# Questions for a Binder: The Disease Resistance R13L4/SHOC-2-Like LRR Domain-Containing Protein from Oryza

Target sequence: MGSCFSTQRLRKLIIGKTLSRVPEWMSIFDNLTNLQLCISRMEQSDINILKGIDSLIFLRLVFTGHAPHGRIVIDNRGFQALKELYLLCFVPGIWPVFEPGAMQELQKYHLTFKLLKVHCSSGVLDFGLQHLSSLQHMSAIIVPSGATSEDTFAAEDAIRSATIFETLVSLESFEPMRNIVLPP

Starting binder sequence: MREARRYEIGGISIVRYPNHDDPVSEDDREADLSLATEIYRFLAALPPDITATVETELNTFILRPAQ

Modelled complex:
Amino acid sequence: MGSCFSTQRLRKLIIGKTLSRVPEWMSIFDNLTNLQLCISRMEQSDINILKGIDSLIFLRLVFTGHAPHGRIVIDNRGFQALKELYLLCFVPGIWPVFEPGAMQELQKYHLTFKLLKVHCSSGVLDFGLQHLSSLQHMSAIIVPSGATSEDTFAAEDAIRSATIFETLVSLESFEPMRNIVLPP
Amino acid sequence: MREARRYEIGGISIVRYPNHDDPVSEDDREADLSLATEIYRFLAALPPDITATVETELNTFILRPAQ
Repeated sequence: MGSCFSTQRLRKLIIGKTLSRVPEWMSIFDNLTNLQLCISRMEQSDINILKGIDSLIFLRLVFTGHAPHGRIVIDNRGFQALKELYLLCFVPGIWPVFEPGAMQELQKYHLTFKLLKVHCSSGVLDFGLQHLSSLQHMSAIIVPSGATSEDTFAAEDAIRSATIFETLVSLESFEPMRNIVLPP
Repeated sequence: MREARRYEIGGISIVRYPNHDDPVSEDDREADLSLATEIYRFLAALPPDITATVETELNTFILRPAQ
């Protein structure tokens, strides 16, 4: 007797509320291609759960709330079919770093992140973008969080320098100000 | 325009949109509906008052708590 449902039928899943962690059962969907989640207590082990979704082509992931206890790293395991990654990192100074061999099929990457002054001090901003060998489009929104406009220009330059020359790069940075209001 | 169908199952309000204009067999509809409701039940063991979108090849479901 099989279950009441077939996990193989699922193609897209969008969860419209913030979860604390990635559900451990996410990897049971063999044919899931599109996933959208918002996570408020993200840790490296949540990335490890998502790596178990071998069929994933599109991932939109929002990091909010609490900072992870360590760095978020994307290594050469998992995400073998992923074409598009959309990351919104609203925890200040937190973003994933790609290791060699990571996401070798990735064509489109968006990163929104909050830039801290401490990450600008020694000129060491590491995203690992040079490892994304198939990347065709890179976009970023840089939100300064204590960083100056010179710091945000340096972050933009780091992103452009790390992407391969065939990659189309679209960057936006907010000016450091008390109220963030975008002009029309 | 593809017509939406509405269901209320075990405290779950569900709107189903066919992804294609072709008729969907009763067996496929029931299998897709069962899948969507079971996913929502797994999610509802988490924080309450969630909405979810579940898509199969044949159907798109929008699920939320029933009124």

Everything said here about structure and binding is calculated by computer models; none of it has been measured in a laboratory.

## L43K

Leu43 lies on helix 1 of the binder. What happens to the starting design, our first incumbent, if this oily side chain becomes a charged lysine?

Prediction: the modelled interface deteriorates badly, and the incumbent stays. Leu43 packs on target residues Ile15 and Trp25. Lys43 still touches Trp25, and its backbone hydrogen-bonds to that residue, but the Ile15 contact disappears. Elsewhere, binder Leu35 loses its packing on target Phe5. A likely reason is that a charged side chain is a poor substitute for leucine beside a greasy isoleucine.

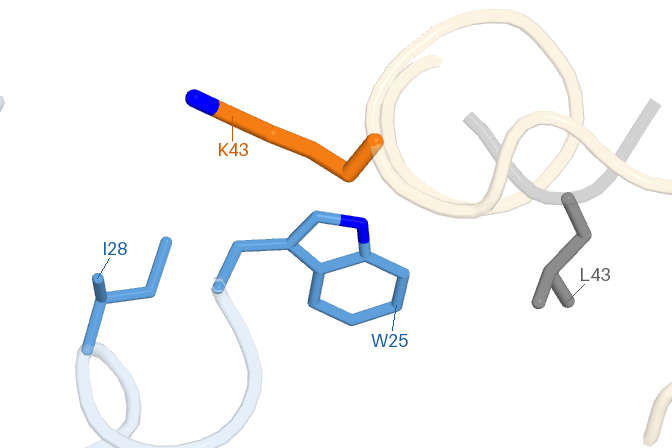
L43K in close-up, with the old side chain gray, the new one orange and target residues Trp25 and Ile28 blue; the old binder is laid onto the new pose. Only one of the repeated predictions is pictured each time, with dashes for its possible hydrogen bonds; a bond that most other predictions lack is treated as absent in the text.

## L43I

Suppose position 43 stays hydrophobic. Can isoleucine, the same size as leucine but branched differently, do the job?

Prediction: no, this candidate also ranks far worse, and Leu43 is retained. The incumbent's leucine packs on target Ile15 and Trp25, while the isoleucine variant yields no pose reliable enough to read contacts from. Since size and oiliness barely change, the shape of the side chain probably matters here, though the contacts cannot confirm it.

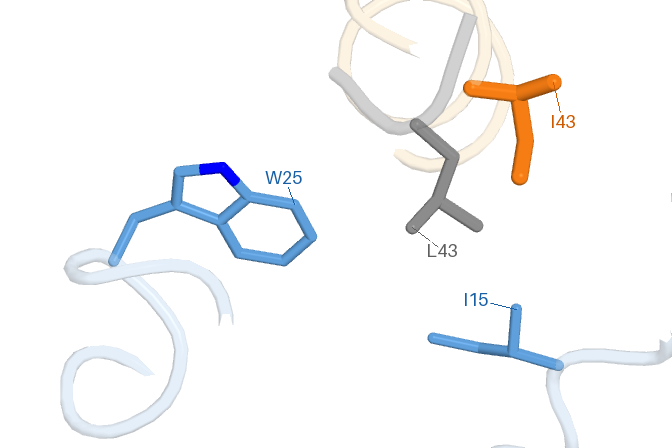
L43I beside target residues Ile15 and Trp25, with the variant laid onto the earlier design's pose.

## E55G

Now move to strand 3 of the binder. What if Glu55 is cut back to glycine, which has no side chain beyond a hydrogen?

Prediction: the candidate is expected to bind far more weakly, so the incumbent stands. Glu55 is busy: its backbone pairs with the backbones of target Arg11 and Lys12, and its side chain packs on Lys12 and forms a salt bridge with it. The glycine variant gives no trustworthy pose. One inference is that losing the negative charge facing a lysine is costly.

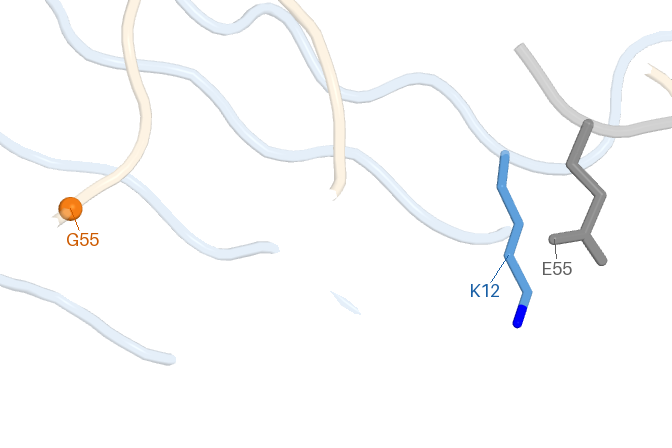
E55G beside target residue Lys12, with the variant laid onto the earlier design's pose.

## D32L

Back on helix 1, how does the binder fare if the acidic Asp32 becomes leucine?

Prediction: it underperforms the incumbent in silico by a wide margin, and Asp32 stays. In the incumbent, this aspartate forms a salt bridge with target Arg9. With Leu32, the model settles on no dependable arrangement. Leucine has no charge to offer an arginine, which probably accounts for at least part of the loss.

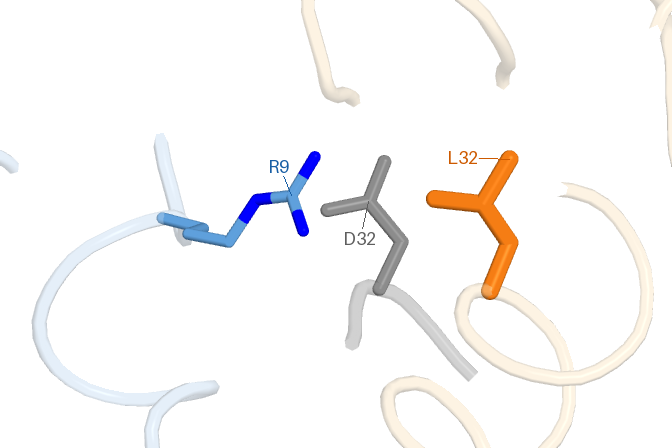
D32L in close-up, with target residue Arg9.

## E38F

Glu38, also on helix 1, sits near a phenylalanine of the target. Would an aromatic partner suit that spot better?

Prediction: the candidate ranks worse, though not as drastically as those before it, and the incumbent is kept. Glu38 packs on target Phe5, and so does Phe38. The listed contact is therefore the same before and after, and does not explain the drop. Matching aromatic with aromatic is not enough here.

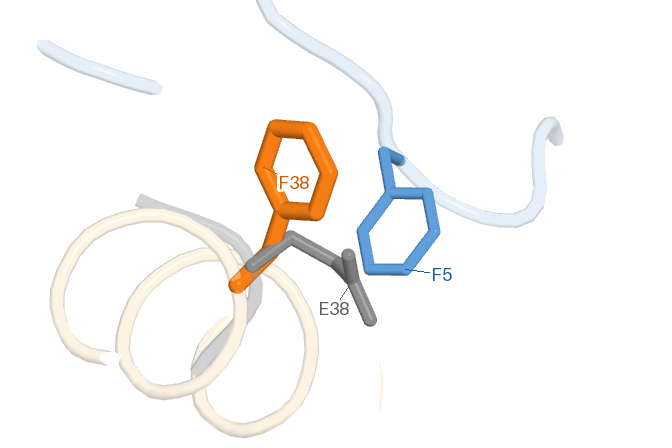
E38F in close-up, with target residue Phe5.

## E55D

Return to strand 3. If charge is what counts at position 55, shouldn't aspartate, one carbon shorter than glutamate, serve as well?

Prediction: it does not; predicted binding is greatly reduced, and Glu55 remains. The incumbent's glutamate pairs through its backbone with target Arg11 and Lys12, and also packs on and salt-bridges Lys12. The aspartate variant produces no pose to rely on. As the charge is unchanged, the shorter reach is the likeliest culprit.

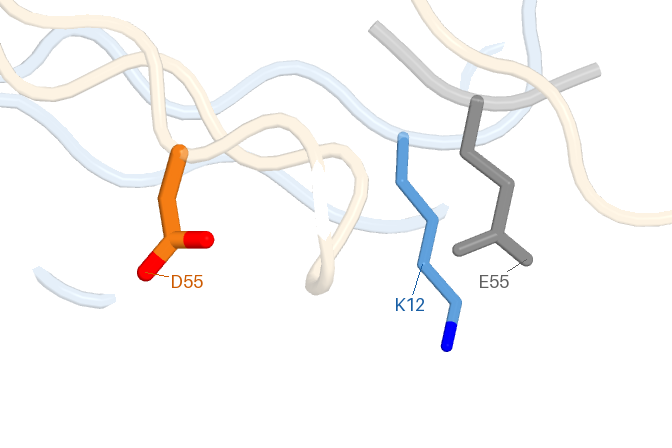
E55D beside target residue Lys12, with the variant laid onto the earlier design's pose.

## T53V

Thr53 sits two residues earlier on the same strand. What does swapping its hydroxyl for a methyl group, making valine, achieve?

Prediction: the modelled interface gets worse, and the threonine stays in the incumbent. Both residues pack on target Ile14 and share a backbone-to-backbone hydrogen bond with it. With the contacts matching so closely, nothing listed explains the decline.

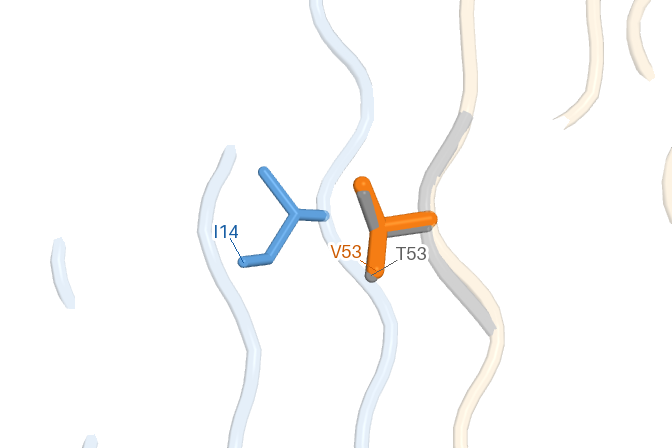
T53V in close-up, with target residue Ile14.

## S34R, E38A, E57T

Here three mutations arrive together: Ser34 to arginine and Glu38 to alanine on helix 1, and Glu57 to threonine in a loop. What is their joint effect?

Prediction: the candidate ranks far worse, and none of the three is carried forward. In the incumbent, the Ser34 side chain hydrogen-bonds to the backbone of target Cys4, Glu38 packs on Phe5, and Glu57 makes only slight contact with Arg9 and Arg11. The variant has no reliable pose. Two acids are lost and a positive charge is added near a target rich in arginine and lysine, a plausible handicap, but the trial cannot say which mutation does the harm.

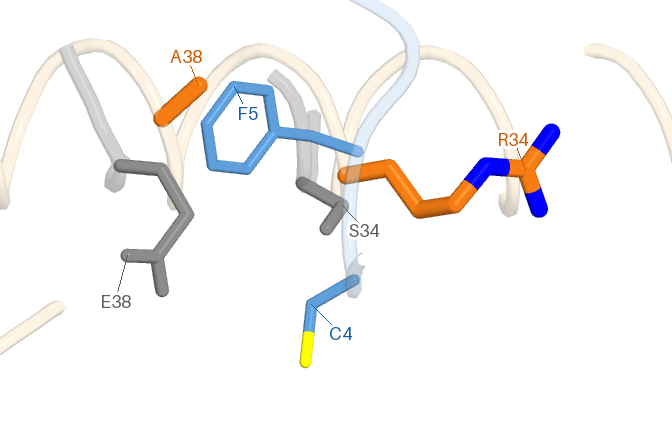
E38A and S34R beside target residues Cys4 and Phe5, with the variant laid onto the earlier design's pose.

## L46E

Leu46 lies toward the end of helix 1. What follows if it gives up its oily side chain for a negatively charged one?

Prediction: the candidate outperforms the incumbent in silico and takes its place, so Glu46 is carried forward. Leu46 packs on target Leu19, whereas Glu46 has no steady partner on the target. The salt bridge between binder Glu55 and target Lys12 is missing too. On contacts alone this looks like a loss, so they do not explain the gain; they suggest only that the leucine's packing is dispensable.

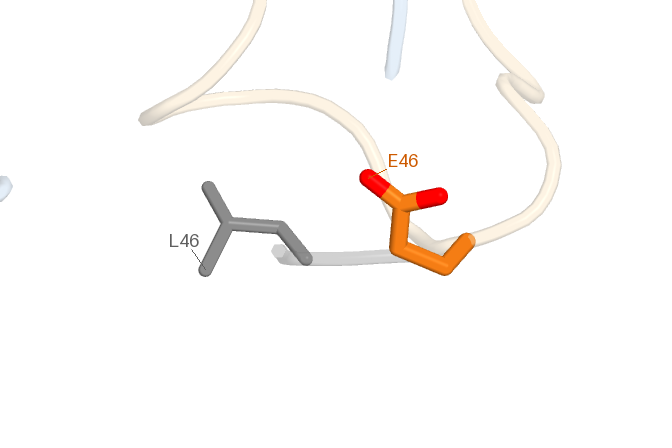
L46E in close-up, with the old binder laid onto the new pose and no target residue close enough to be drawn.

## F42Y

Phe42 is on helix 1. Does adding a single hydroxyl, to make tyrosine, help or hurt the new incumbent?

Prediction: it hurts severely, with the candidate predicted to bind far more weakly, and Phe42 stays. The phenylalanine packs on target Met1 and Trp25. The tyrosine variant has no pose that can be trusted. Tyrosine keeps the aromatic ring, so the added polar group may be unwelcome, but the contacts leave this open.

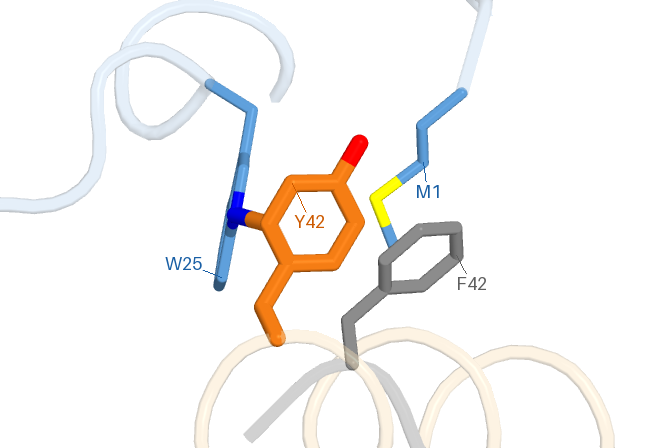
F42Y in close-up, with target residues Met1 and Trp25.

## F42R

What if the same Phe42 loses its ring altogether and becomes arginine, long and positively charged?

Prediction: the modelled interface improves, and Arg42 enters the incumbent. Phe42 packs on Met1 and Trp25 of the target; Arg42 lets go of Met1 but still packs on Trp25. Binder Ile39 also gains packing on target Leu13. Arginine's long side chain can lie against an aromatic ring, which may be why it copes here. Polarity alone is no recipe, given the fate of tyrosine.

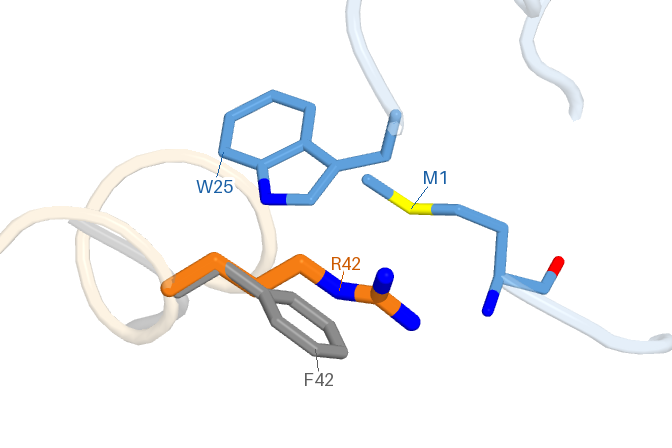
F42R in close-up, with target residues Met1 and Trp25.

## I50V

Ile50 belongs to a loop of the binder. Does trimming it by one carbon, to valine, matter?

Prediction: hardly at all; predicted binding is about unchanged, and the incumbent keeps Ile50. The isoleucine packs on target Lys17, while Val50 packs on both Gly16 and Lys17. The backbone of binder Leu43 also gains a hydrogen bond to Lys17. These additions bring no predicted benefit, perhaps because the two side chains are so alike.

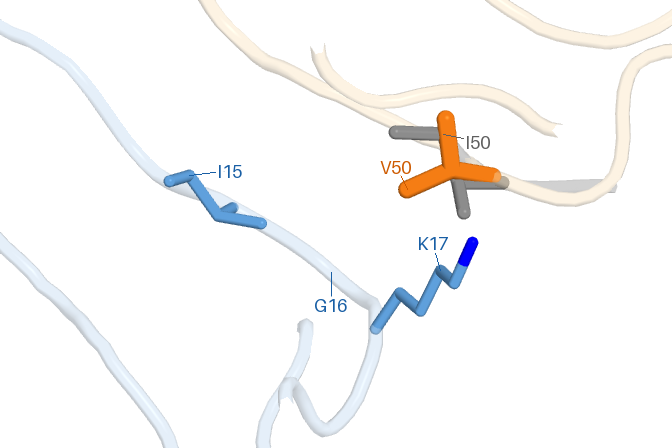
I50V in close-up, with target residues Ile15, Gly16 and Lys17.

## S34Y, I39K, T53I

Another trio: on helix 1, Ser34 becomes tyrosine and Ile39 becomes lysine, while on strand 3, Thr53 becomes isoleucine. How does the combination fare?

Prediction: it ranks far worse, and all three mutations are dropped. In the incumbent, Ile39 packs on target Leu10, Leu13 and Phe29, Thr53 packs on and backbone-pairs with Ile14, and Ser34 has no steady contact. The variant shows no dependable pose. Putting a charged lysine among three hydrophobic residues is a natural suspect, yet the mutations are not separated, so the blame cannot be assigned.

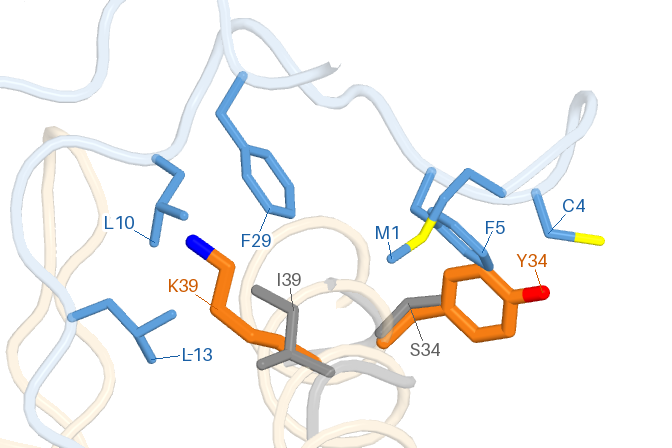
I39K and S34Y beside target residues Met1, Cys4, Phe5, Leu10, Leu13 and Phe29, with the variant laid onto the earlier design's pose.

## E57A

Glu57 sits in a loop just past strand 3. What if it alone is changed, to a small, neutral alanine?

Prediction: the candidate underperforms badly in silico, and Glu57 is kept. In the incumbent, this glutamate forms a salt bridge with target Arg11. The alanine variant gives no confident pose. Alanine cannot pair with arginine's charge, which is the simplest explanation for the loss.

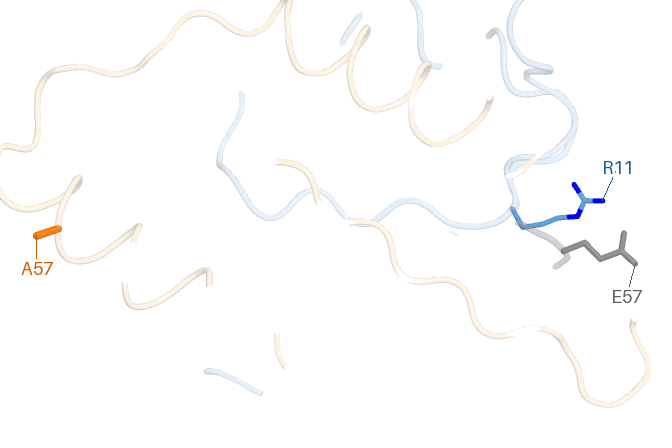
E57A beside target residue Arg11, with the variant laid onto the earlier design's pose.

## S13D

Ser13 is on strand 2 of the binder. Could a negative charge there be useful against this target?

Prediction: binding is essentially unchanged, and the incumbent keeps its serine. Neither Ser13 nor Asp13 holds a steady contact with the target. A charge with no partner close by probably has little to act on.

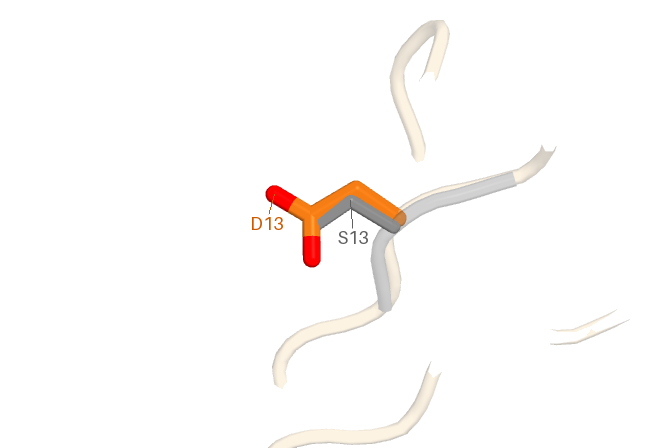
S13D in close-up, with no target residue close enough to be drawn.

## E30R

Glu30 is on helix 1, the helix that supplies many of the contacts. What does reversing its charge, to arginine, do?

Prediction: it makes no real difference, and Glu30 stays. Neither side chain has a steady partner on the target. Being on the right helix is not the same as facing the target, which likely explains the indifference.

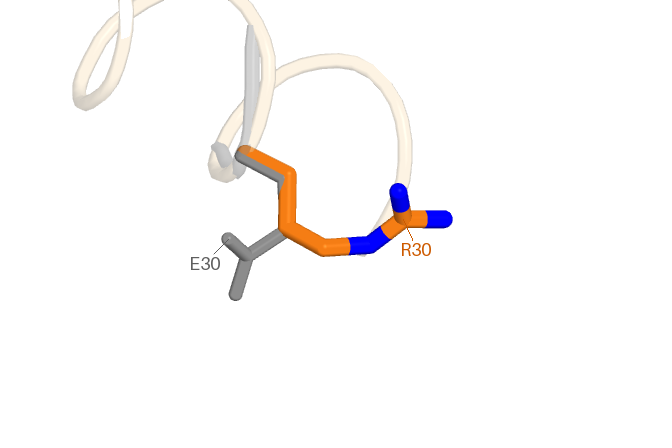
E30R in close-up, with no target residue close enough to be drawn.

## S34A, P47A, T53I

Three more mutations come together: Ser34 to alanine on helix 1, Pro47 to alanine in a loop, and Thr53 to isoleucine on strand 3. Where does this set lead?

Prediction: the candidate ranks better and becomes the incumbent, carrying all three forward. Position 34 has no steady contact before or after. Ala47 comes just within reach of target Thr18 and Leu19, which Pro47 does not. Ile53 keeps both the packing on Ile14 and the backbone pairing. Meanwhile binder Asp49 loses its packing and salt bridge with Lys17. Isoleucine against isoleucine is a sensible hydrophobic match, but the gain belongs to the set, not to any one member.

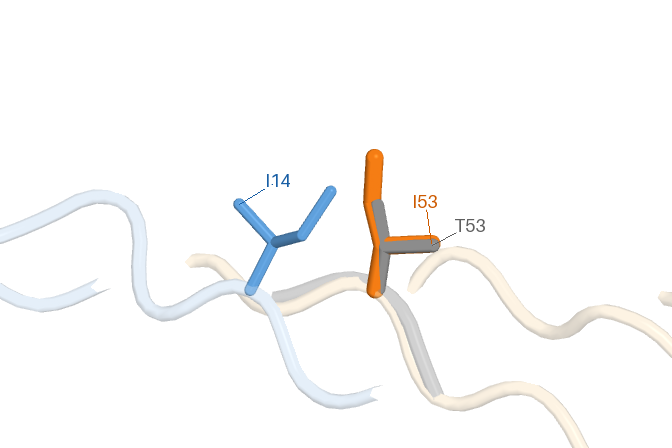
T53I in close-up, with target residue Ile14.

## I53M

Ile53 is now in place on strand 3. Would methionine, longer and more flexible, improve on it?

Prediction: the two rank about the same, so Ile53 stays. Met53 also packs on target Ile14 and keeps the backbone pairing. Binder Glu55 regains its salt bridge with Lys12, while Ile39 loses its packing on Leu13. That gain and loss may offset each other.

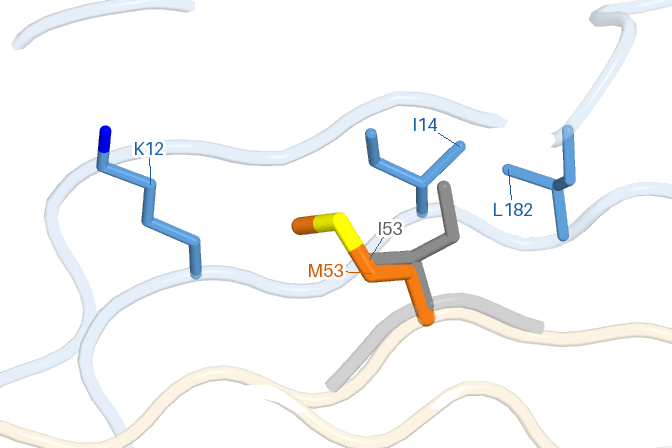
I53M in close-up, with target residues Lys12, Ile14 and Leu182.

## The Final Design

The overall best is the incumbent carrying F42R, L46E, S34A, P47A and T53I. It is predicted to bind far more tightly than the starting design.

Final binder sequence: MREARRYEIGGISIVRYPNHDDPVSEDDREADLALATEIYRRLAAEAPDITAIVETELNTFILRPAQ

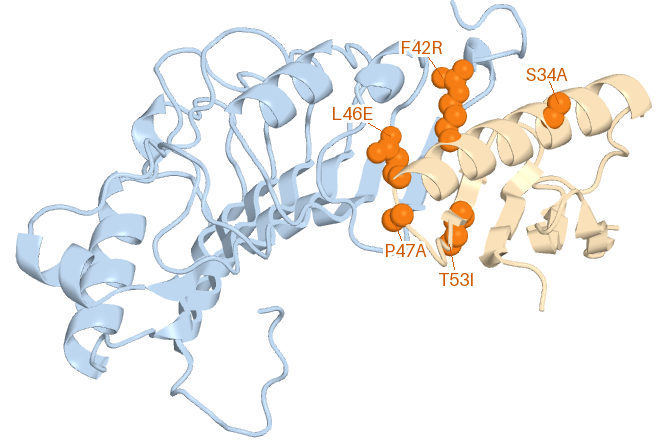
The whole final complex, with the target pale blue, the binder pale orange and the side chains that differ from the start shown as orange spheres.

## What Does This Target Want from a Binder?

The predictions favor acids facing the target's basic residues. On helix 1, Asp28 and Asp32 salt-bridge Arg9; replacing Asp32 with leucine is predicted to be very costly, while Asp28 is never tested. Past the helix, Glu57 pairs with Arg11, and alanine fails there. Glu55 needs its full length as well as its charge, since both aspartate and glycine rank far worse. Its salt bridge to Lys12 is absent from the final model, however, where packing and backbone pairing remain.

They also favor a hydrophobic face on helix 1. Leu35, Ile39 and Leu43 cover target residues that include Leu10, Leu13, Ile15 and Trp25. Leu43 is exacting: neither lysine nor isoleucine replaces it. Ile39 is best left oily, though its lysine variant was tried only alongside other mutations.

Not every contact near that face must be greasy. Arginine at 42 outranks phenylalanine against Trp25, while tyrosine fails, and glutamate at 46 outranks leucine. At 38, glutamate is the safer choice: phenylalanine ranks worse, and alanine appears only in a losing trio.

On strand 3, position 53 wants a side chain that packs on Ile14 while the backbone pairing holds. Isoleucine and methionine rank alike in the final setting. Valine does worse than threonine in the starting design, and isoleucine appears in both a losing and a winning trio, so its own worth remains uncertain. At loop position 50, isoleucine and valine are interchangeable.

What should be avoided? The predictions warn against removing acids that face Arg9, Arg11 or Lys12, and against disturbing Leu43. They also suggest spending little effort on positions such as 13 and 30, where the side chains tried reach no steady partner and change almost nothing.